The target is a PqqD family protein from an uncultured Acetatifactor species, and the sequence used here may be a single domain of it.

Target sequence: MTYKKNNCMEATMLDEETLMLTDSEKETTFILNSMMLFIWNHCDEESFCKEPVEFIRKQFDTDDIEDAEIKNDVQDALTQLLDNEIILRMSNNI

The site combines a stretch of strand with neighboring helices and loops. The binder is a 119-residue nanobody (VHH).

Starting design: QVQLVESGGGLVQPGGSLRLSCAASGSGYTVLEMGWYRQAPGEQRESVASMASSGTTHYADSVKGRFTISRDNAKNTVALQMNSLKPEDTAVYYCHALMRTKFFIALYWGQGTQVTVSS

Predicted structure:
Amino acid sequence: MTYKKNNCMEATMLDEETLMLTDSEKETTFILNSMMLFIWNHCDEESFCKEPVEFIRKQFDTDDIEDAEIKNDVQDALTQLLDNEIILRMSNNI
Amino acid sequence: QVQLVESGGGLVQPGGSLRLSCAASGSGYTVLEMGWYRQAPGEQRESVASMASSGTTHYADSVKGRFTISRDNAKNTVALQMNSLKPEDTAVYYCHALMRTKFFIALYWGQGTQVTVSS
Repeated sequence: MTYKKNNCMEATMLDEETLMLTDSEKETTFILNSMMLFIWNHCDEESFCKEPVEFIRKQFDTDDIEDAEIKNDVQDALTQLLDNEIILRMSNNI
Repeated sequence: QVQLVESGGGLVQPGGSLRLSCAASGSGYTVLEMGWYRQAPGEQRESVASMASSGTTHYADSVKGRFTISRDNAKNTVALQMNSLKPEDTAVYYCHALMRTKFFIALYWGQGTQVTVSS
């Protein structure tokens, strides 16, 4: 399962690690931290979505964090992005 | 998923009172601030009153002494008591909430409730 960015969201980088997203229709604003920004950028990549732990460990200092916790955090992050329509589900069939 | 629902608007004569209420639904968020903005036709949306989770309040100069914001933290609701209403207070009033999760800060808005002050 992969996702795509909702193209109705207007994106502005506030600094190198912080993204602001604005839904002009609902006027909702989100300020994503560095981990959520990373997940948002890779949500359309099957390799990341299937095996996120190695990607997260390469990008962030997670030596003190178990694989299962990283997996749960990525899933929670993707769920929050979906619930707020920041990303959308995609079928990988055909 | 967070939803904000306003209630309590309506038509009132000058000098009258109204009480607006806003309930925030959803879980997994820490509420940082709730409050009210208003927008009259042809005008920009302006801040009316807000309350931070610390209890700190802010009011627009035009409403000080007439409007009082309060929160019920147990119910995630904010209320605006509006006294001594004037025709200039006529607007759509929007509830807003600033919320935080592990991953982002979000600013949510309600659908708005009409307040009309007219003889």

Residues are numbered sequentially along each chain, without an antibody numbering scheme. The target's strand residues run from Glu27 to Leu32, followed by Asn33 in a loop, while its helices supply Met35, Met36, Asp73, Asp76, Ala77, Gln80 and Asn84. The binder's CDR3 lies along the strand, joined by backbone hydrogen bonds, and extends side chains toward the helices.

All structures and binding effects here are a prediction model's plausible guesses, and none has been measured. Each trial mutates the current lead, meaning the best design so far, and is compared with it.

## Trial 1: M99L and I105T

M99L with I105T in CDR3 produces much looser predicted binding than the starting design. Binder Met99 has no steady target contact, while Ile105 pairs its backbone with target Ile31. The variant cannot be placed reliably on the target. Threonine could make the same backbone bond, so the contacts do not explain the loss.

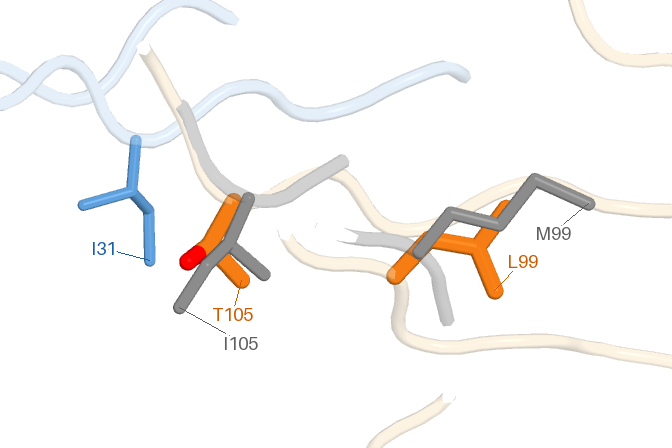
I105T and M99L near target Ile31, with old side chains in gray, new ones in orange and target residues in blue. The close-ups each come from a single predicted structure, whose polar contacts are dashed; some don't hold up in repeat predictions, and the text doesn't count them.

## Trial 2: T101S and A106N

T101S with A106N leaves the nanobody a much weaker predicted binder. In the lead's CDR3, Thr101 hydrogen-bonds to target Gln80 and Ala106 rests against target Phe30. No dependable complex emerges for the variant. A larger, polar asparagine may fit poorly against the aromatic ring, though neither mutation is tested alone.

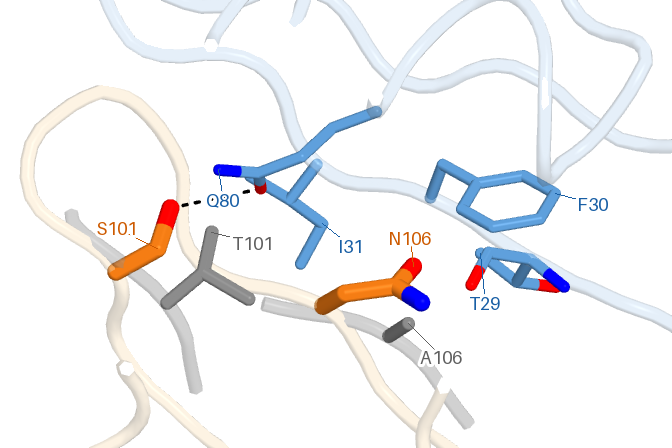
A106N and T101S with target Thr29, Phe30, Ile31 and Gln80.

## Trial 3: T101I

Predicted affinity following T101I turns out far lower. Isoleucine removes the hydroxyl available for bonding to target Gln80 and adds nonpolar bulk, and the binder's position becomes uncertain. This spot probably suits a small polar side chain.

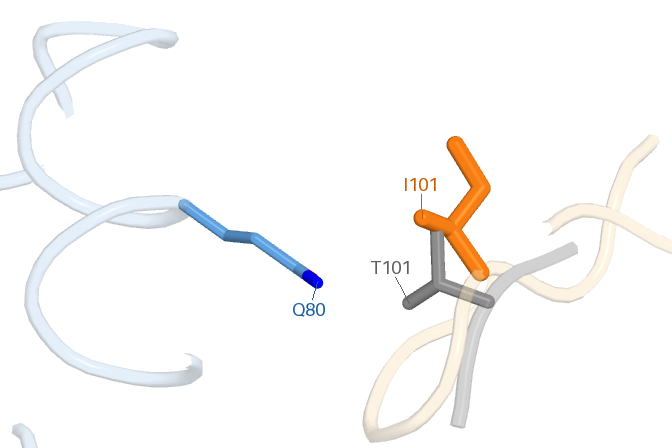
T101I beside target Gln80.

## Trial 4: Y29F and F104M

Benchmarked against the current lead, the Y29F and F104M variant ranks far higher for predicted binding. Binder residue 29, in CDR1, has no steady target contact before or after. In CDR3, Met104 keeps the old ring's contacts with target Phe30, Leu32 and Met36, while both it and binder Phe103 lose touch with target Gln80. Flexible methionine may fit this hydrophobic patch better than a rigid ring, but the credit cannot be divided between the mutations. Both are carried forward.

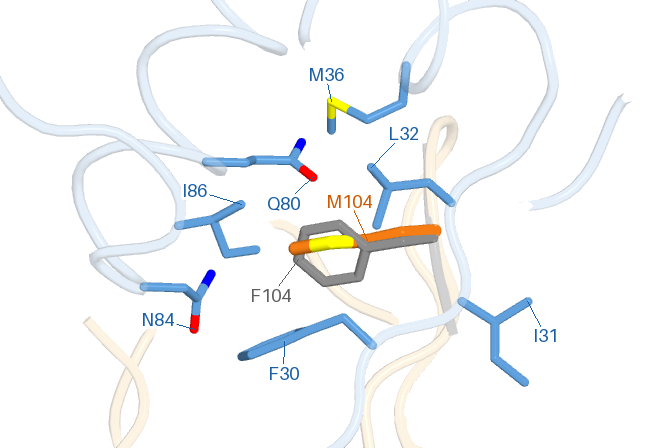
F104M among target Phe30, Leu32, Met36 and Gln80.

## Trial 5: M104H

The computed verdict on M104H is strongly detrimental. Binder Met104 sits against target Phe30, Leu32 and Met36, whereas the histidine variant finds no convincing placement. A polar ring is probably a poor partner for these greasy side chains.

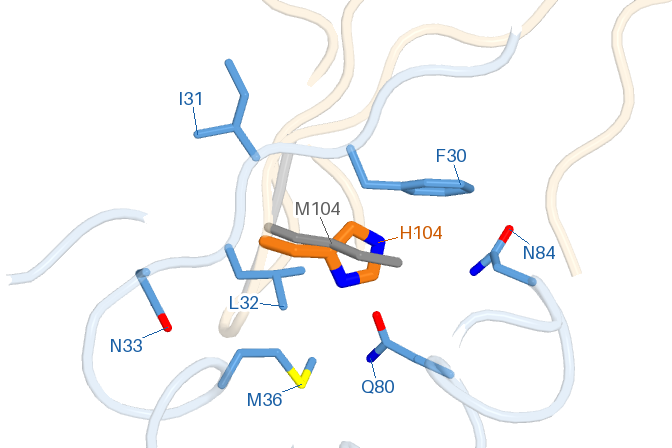
M104H with target Phe30, Leu32, Met36 and their neighbors.

## Trial 6: H58Y

H58Y is expected to leave complex formation essentially unaffected. This CDR2 position makes no lasting target contact as either histidine or tyrosine, which fits the neutral result. The mutation is not kept.

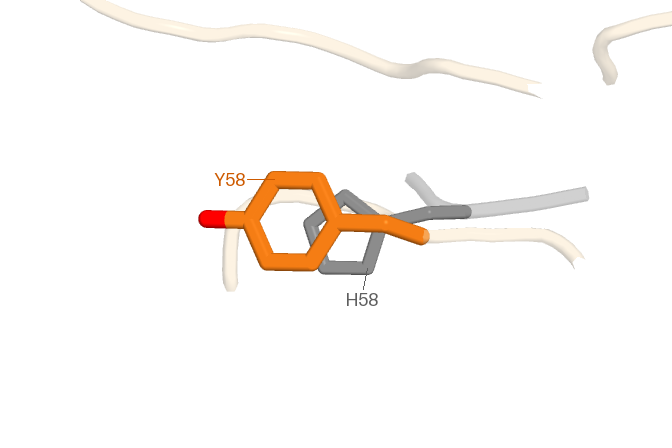
H58Y, with no target residue close enough to be drawn.

## Trial 7: T101D and F103E

T101D with F103E produces far looser modelled binding than the current lead. Binder Thr101 bonds to target Gln80. Binder Phe103 pairs its backbone with target Asn33 and nestles among Met35, Met36, Asp73, Asp76 and Ala77 on the target's helices. The variant has no trustworthy binding geometry, plausibly because it gives up the ring and brings negative charges toward those aspartates.

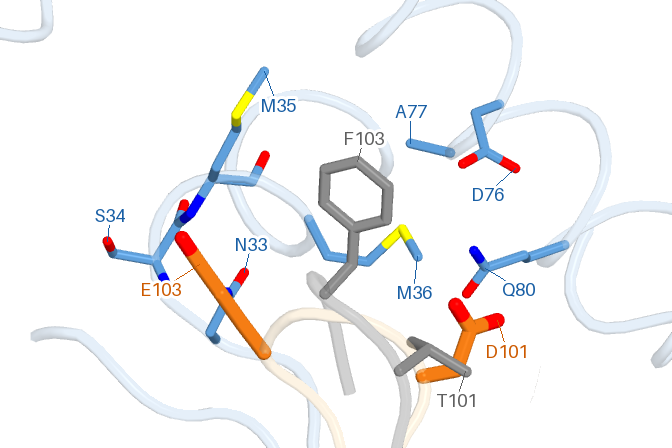
F103E and T101D laid onto the earlier design's pose, with target Asn33, Met36, Asp76 and Gln80.

## Trial 8: F103T and Y108H

F103T with Y108H leaves the design a far weaker binder in the prediction. In the lead, Phe103 fits against the target's helices, and Tyr108, later in CDR3, touches target Phe30 and hydrogen-bonds to target Asn84. The variant's contacts cannot be assigned reliably. Threonine is probably too short to replace the ring, although the histidine may also contribute.

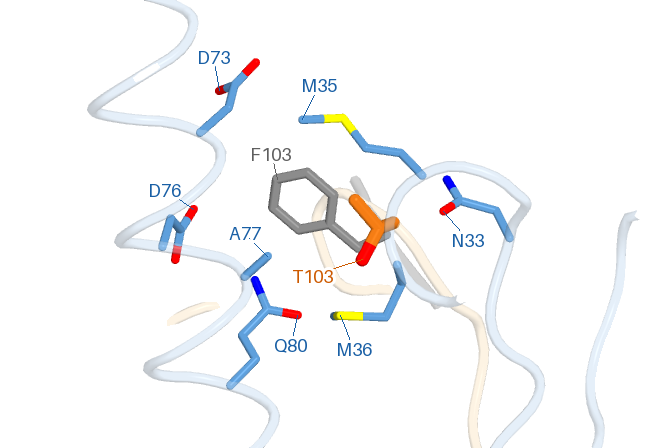
F103T laid onto the earlier design's pose, with target Met35, Met36, Asp73, Asp76 and Ala77.

## Trial 9: M104Y and L107Q

Computed affinity following M104Y and L107Q turns out much lower. Binder Tyr104 still meets target Phe30, Leu32 and Met36, and adds contact with target Gln80 and a hydrogen bond to target Asn84. Binder Phe103 also reaches that glutamine, and binder Gln107 keeps the backbone bond to target Thr29. The contacts do not account for the drop, a reminder that a busier interface need not be a better one.

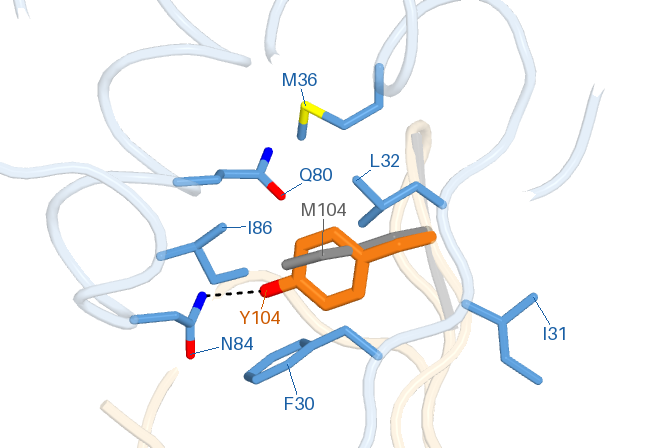
M104Y with target Phe30, Leu32, Met36, Gln80 and Asn84.

## Trial 10: Y108E

Set against the current lead, the Y108E variant ranks lower for predicted binding. Binder Tyr108 leans on target Phe30 and bonds to target Asn84, but glutamate only grazes these and target Thr28. Binder Met104 gains contact with target Ile86. One possible cost is a charge left without a partner beside an aromatic ring.

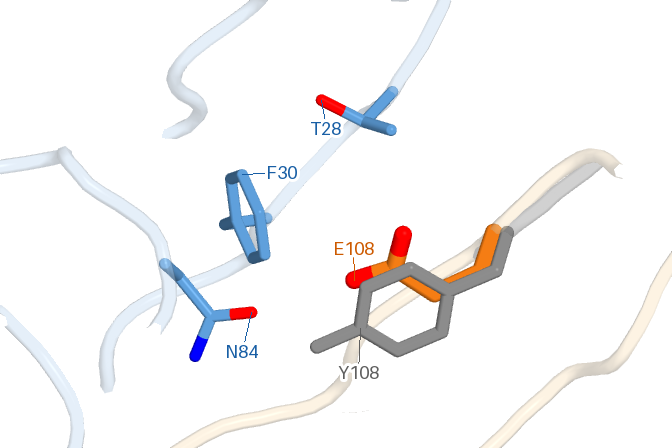
Y108E near target Thr28, Phe30 and Asn84.

## Trial 11: M104L

For M104L, the predicted verdict is detrimental. Binder Leu104 retains contact with target Met36 but loses target Phe30 and Leu32. Leucine is hydrophobic too, so the difference probably lies in shape, with its shorter, branched chain failing to span the patch.

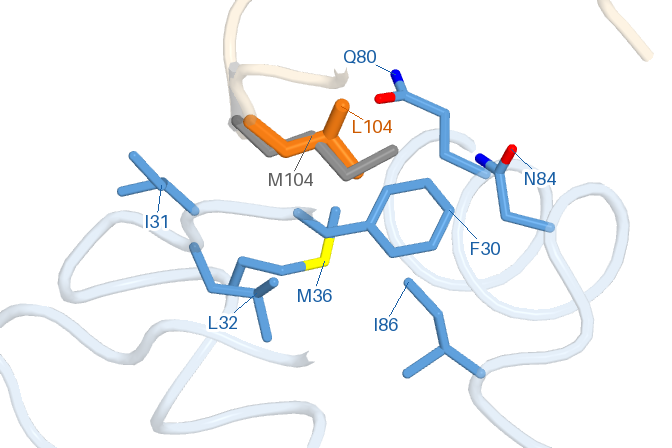
M104L facing target Phe30, Leu32 and Met36.

## Trial 12: F103V

F103V is predicted to strongly disfavor complex formation. Without the ring that lies against target Met35, Met36, Asp73, Asp76 and Ala77, the binder has no well-defined placement. This single mutation suggests that position 103 needs size as well as nonpolar character.

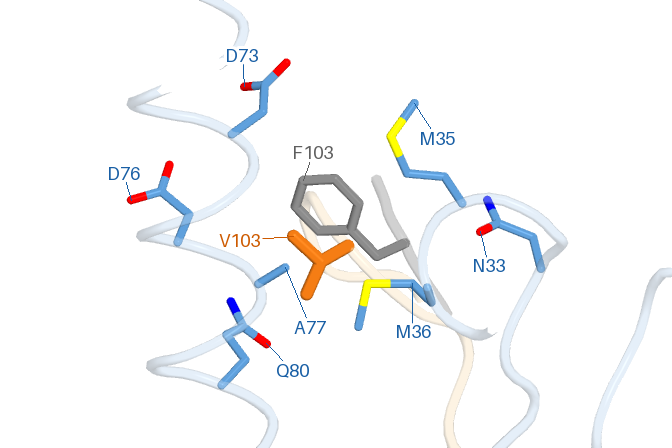
F103V with target Met35, Met36, Asp73, Asp76 and Ala77.

## Trial 13: T101S and L107S

T101S with L107S produces tighter predicted binding than the current lead. Binder Ser101 keeps the hydrogen bond to target Gln80 without threonine's packing, and binder Phe29 and Met104 now touch that glutamine. Binder Ser107 preserves the backbone bond to target Thr29.

The smaller residue at 101 may let its neighbors close in, though either mutation could be responsible. The result also points to A106N as the likelier problem in trial 2. Both serines are carried forward.

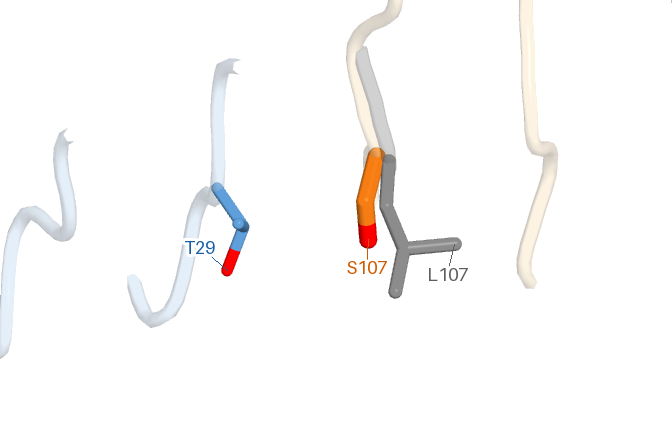
L107S beside target Thr29.

## Trial 14: F103L and Y108F

F103L with Y108F leaves the nanobody a weaker binder as modelled. Binder Leu103 keeps its backbone bond and touches target Asn33, Met35 and Met36, but no longer reaches target Asp73, Asp76, Ala77 or Gln80. Binder Phe108 lies against target Thr28 and Phe30 and lacks the bond to target Asn84. Binder Lys102 also loses its bond to target Asn33. Leucine's shorter reach is a plausible cause, but it is not isolated here.

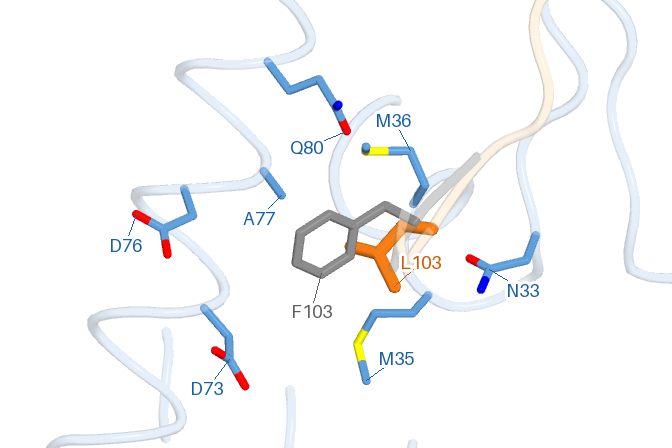
F103L with target Asn33, Met35, Met36, Asp73, Asp76, Ala77 and Gln80.

## Trial 15: K102D and F103V

Expected affinity following K102D and F103V turns out far lower. In the lead, Lys102 forms a salt bridge with target Asp73, which binder Phe103 also touches. The variant yields no credible complex. Reversing the charge probably causes repulsion, but F103V was already very damaging alone, so the cost of K102D is unknown.

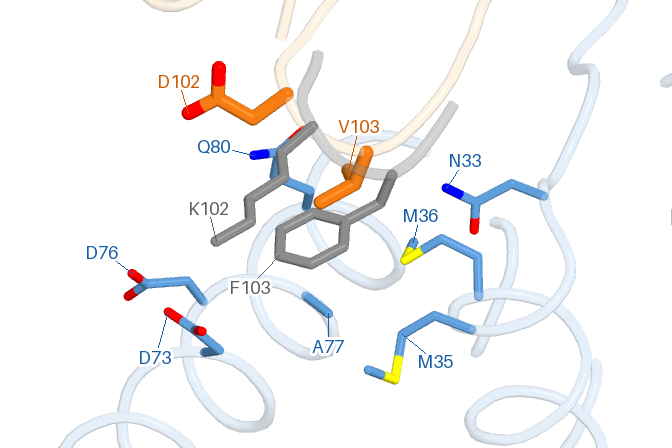
F103V and K102D with target Asn33, Met36, Asp73 and Asp76.

## Trial 16: Y108L

Compared with the current lead, the Y108L variant ranks higher for computed binding. Binder Leu108 gives up tyrosine's contacts with target Phe30 and Asn84 and only brushes target Thr28. Val2 of the binder's framework now meets that phenylalanine and makes a backbone hydrogen bond to that asparagine, while binder Met104 reaches target Ile86.

Removing the bulky ring may make room for the binder's N-terminus. This seems to outweigh the lost contact between binder Phe103 and target Met35 and the lost bond between binder Trp109 and target Glu27. Y108L is carried forward.

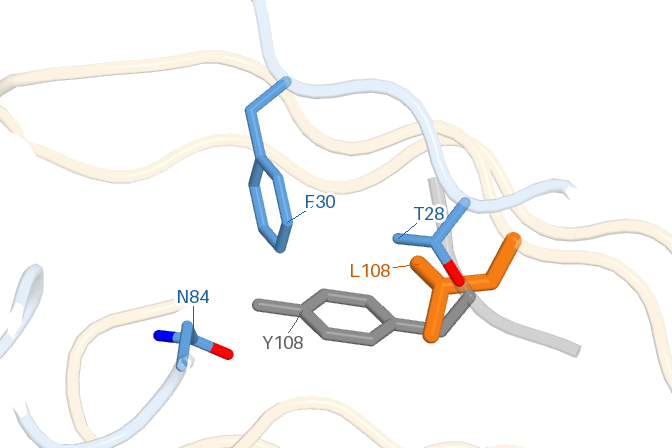
Y108L near target Thr28, Phe30 and Asn84.

## Trial 17: L108S

The modelled verdict on L108S is roughly neutral. Binder Ser108 touches and hydrogen-bonds to target Thr28, and new backbone bonds link binder Ser27 to target Gln80 and binder Trp109 to target Glu27. However, binder Val2 leaves target Phe30, and binder Arg45 loses its salt bridge with target Glu27. Gains and losses appear to cancel, and the lead keeps leucine.

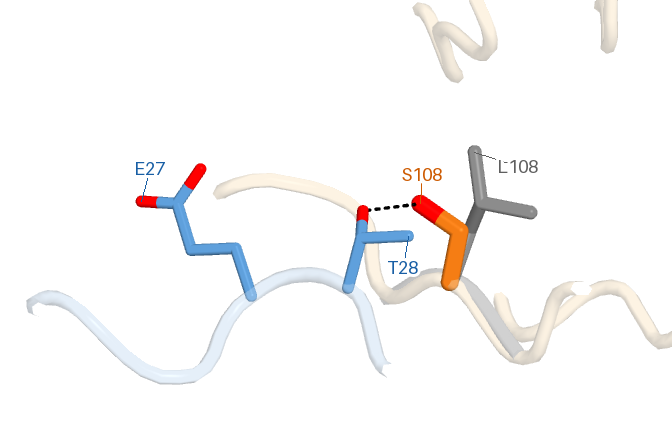
L108S beside target Glu27 and Thr28.

## Trial 18: M104Y

M104Y alone is expected to weigh heavily against complex formation. Binder Tyr104 gains a hydrogen bond to target Asn84 but loses target Met36 and Ile86, and binder Val2 and Phe29 lose their target contacts. Together with trial 9, this suggests that a bulky ring with a polar tip suits the patch poorly, even when it finds a bonding partner.

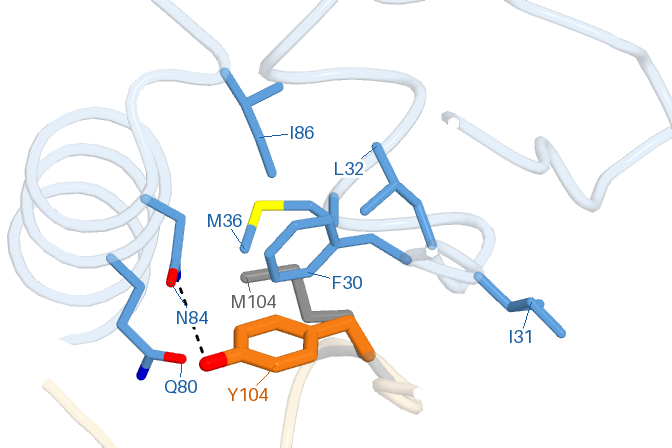
M104Y among target Phe30, Leu32, Met36, Gln80, Asn84 and Ile86.

## Trial 19: M104I

M104I produces looser predicted binding than the current lead. Binder Ile104 holds on to target Phe30, Met36 and Gln80 but misses target Leu32 and Ile86, and binder Lys102 loses its backbone bond to target Asn33. Like leucine, this branched side chain seems to lack methionine's reach.

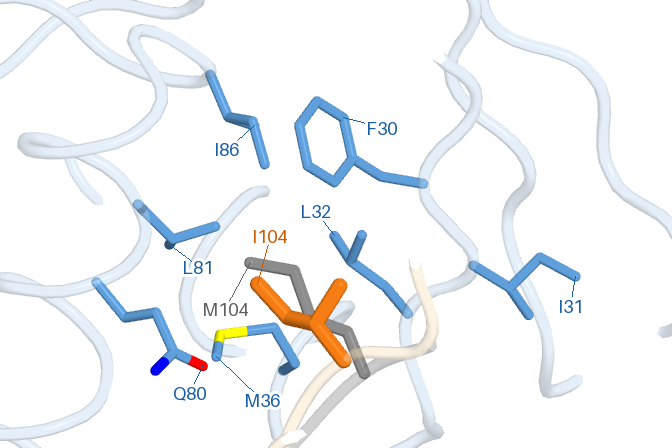
M104I with target Phe30, Leu32, Met36, Gln80 and Ile86.

## The final design and what the target wants

The best design is the lead from trial 16, which carries Y29F, T101S, F104M, L107S and Y108L. Its predicted binding is far better than that of the starting design, and its interface is modelled with confidence.

Final design: QVQLVESGGGLVQPGGSLRLSCAASGSGFTVLEMGWYRQAPGEQRESVASMASSGTTHYADSVKGRFTISRDNAKNTVALQMNSLKPEDTAVYYCHALMRSKFMIASLWGQGTQVTVSS

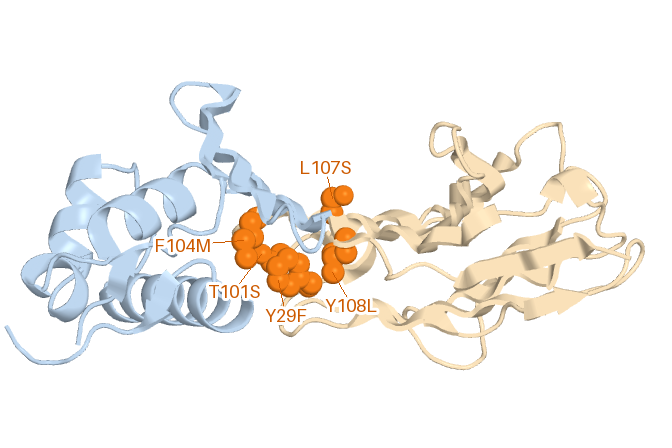
The whole final complex, with the target in pale blue, the binder in pale orange and side chains that differ from the start as orange spheres.

The predictions favor a CDR3 whose backbone pairs with target Asn33, Ile31 and Thr29 through binder positions 103, 105 and 107. The side chains that appear to carry the interface are phenylalanine at 103, large enough to bridge from target Met36 to the helix bearing Asp73 and Ala77, and methionine at 104, long and flexible enough to cover target Phe30, Leu32, Met36 and Ile86.

Around this core, the favored binders have a small hydroxyl-bearing residue at 101 for target Gln80, lysine at 102 opposite target Asp73, and alanine at 106 against target Phe30, although the last two were only changed alongside other positions. Serine suffices at 107, and leucine or serine serves at 108. In the binder's framework, Val2, Arg45 and Trp109 add supporting contacts.

The predictions argue against smaller residues at binder position 103, rings or branched chains at 104, isoleucine at 101 and glutamate at 108, and probably against acidic residues at 101 to 103. An added hydrogen bond is not expected to make up for a poor fit in the hydrophobic patch.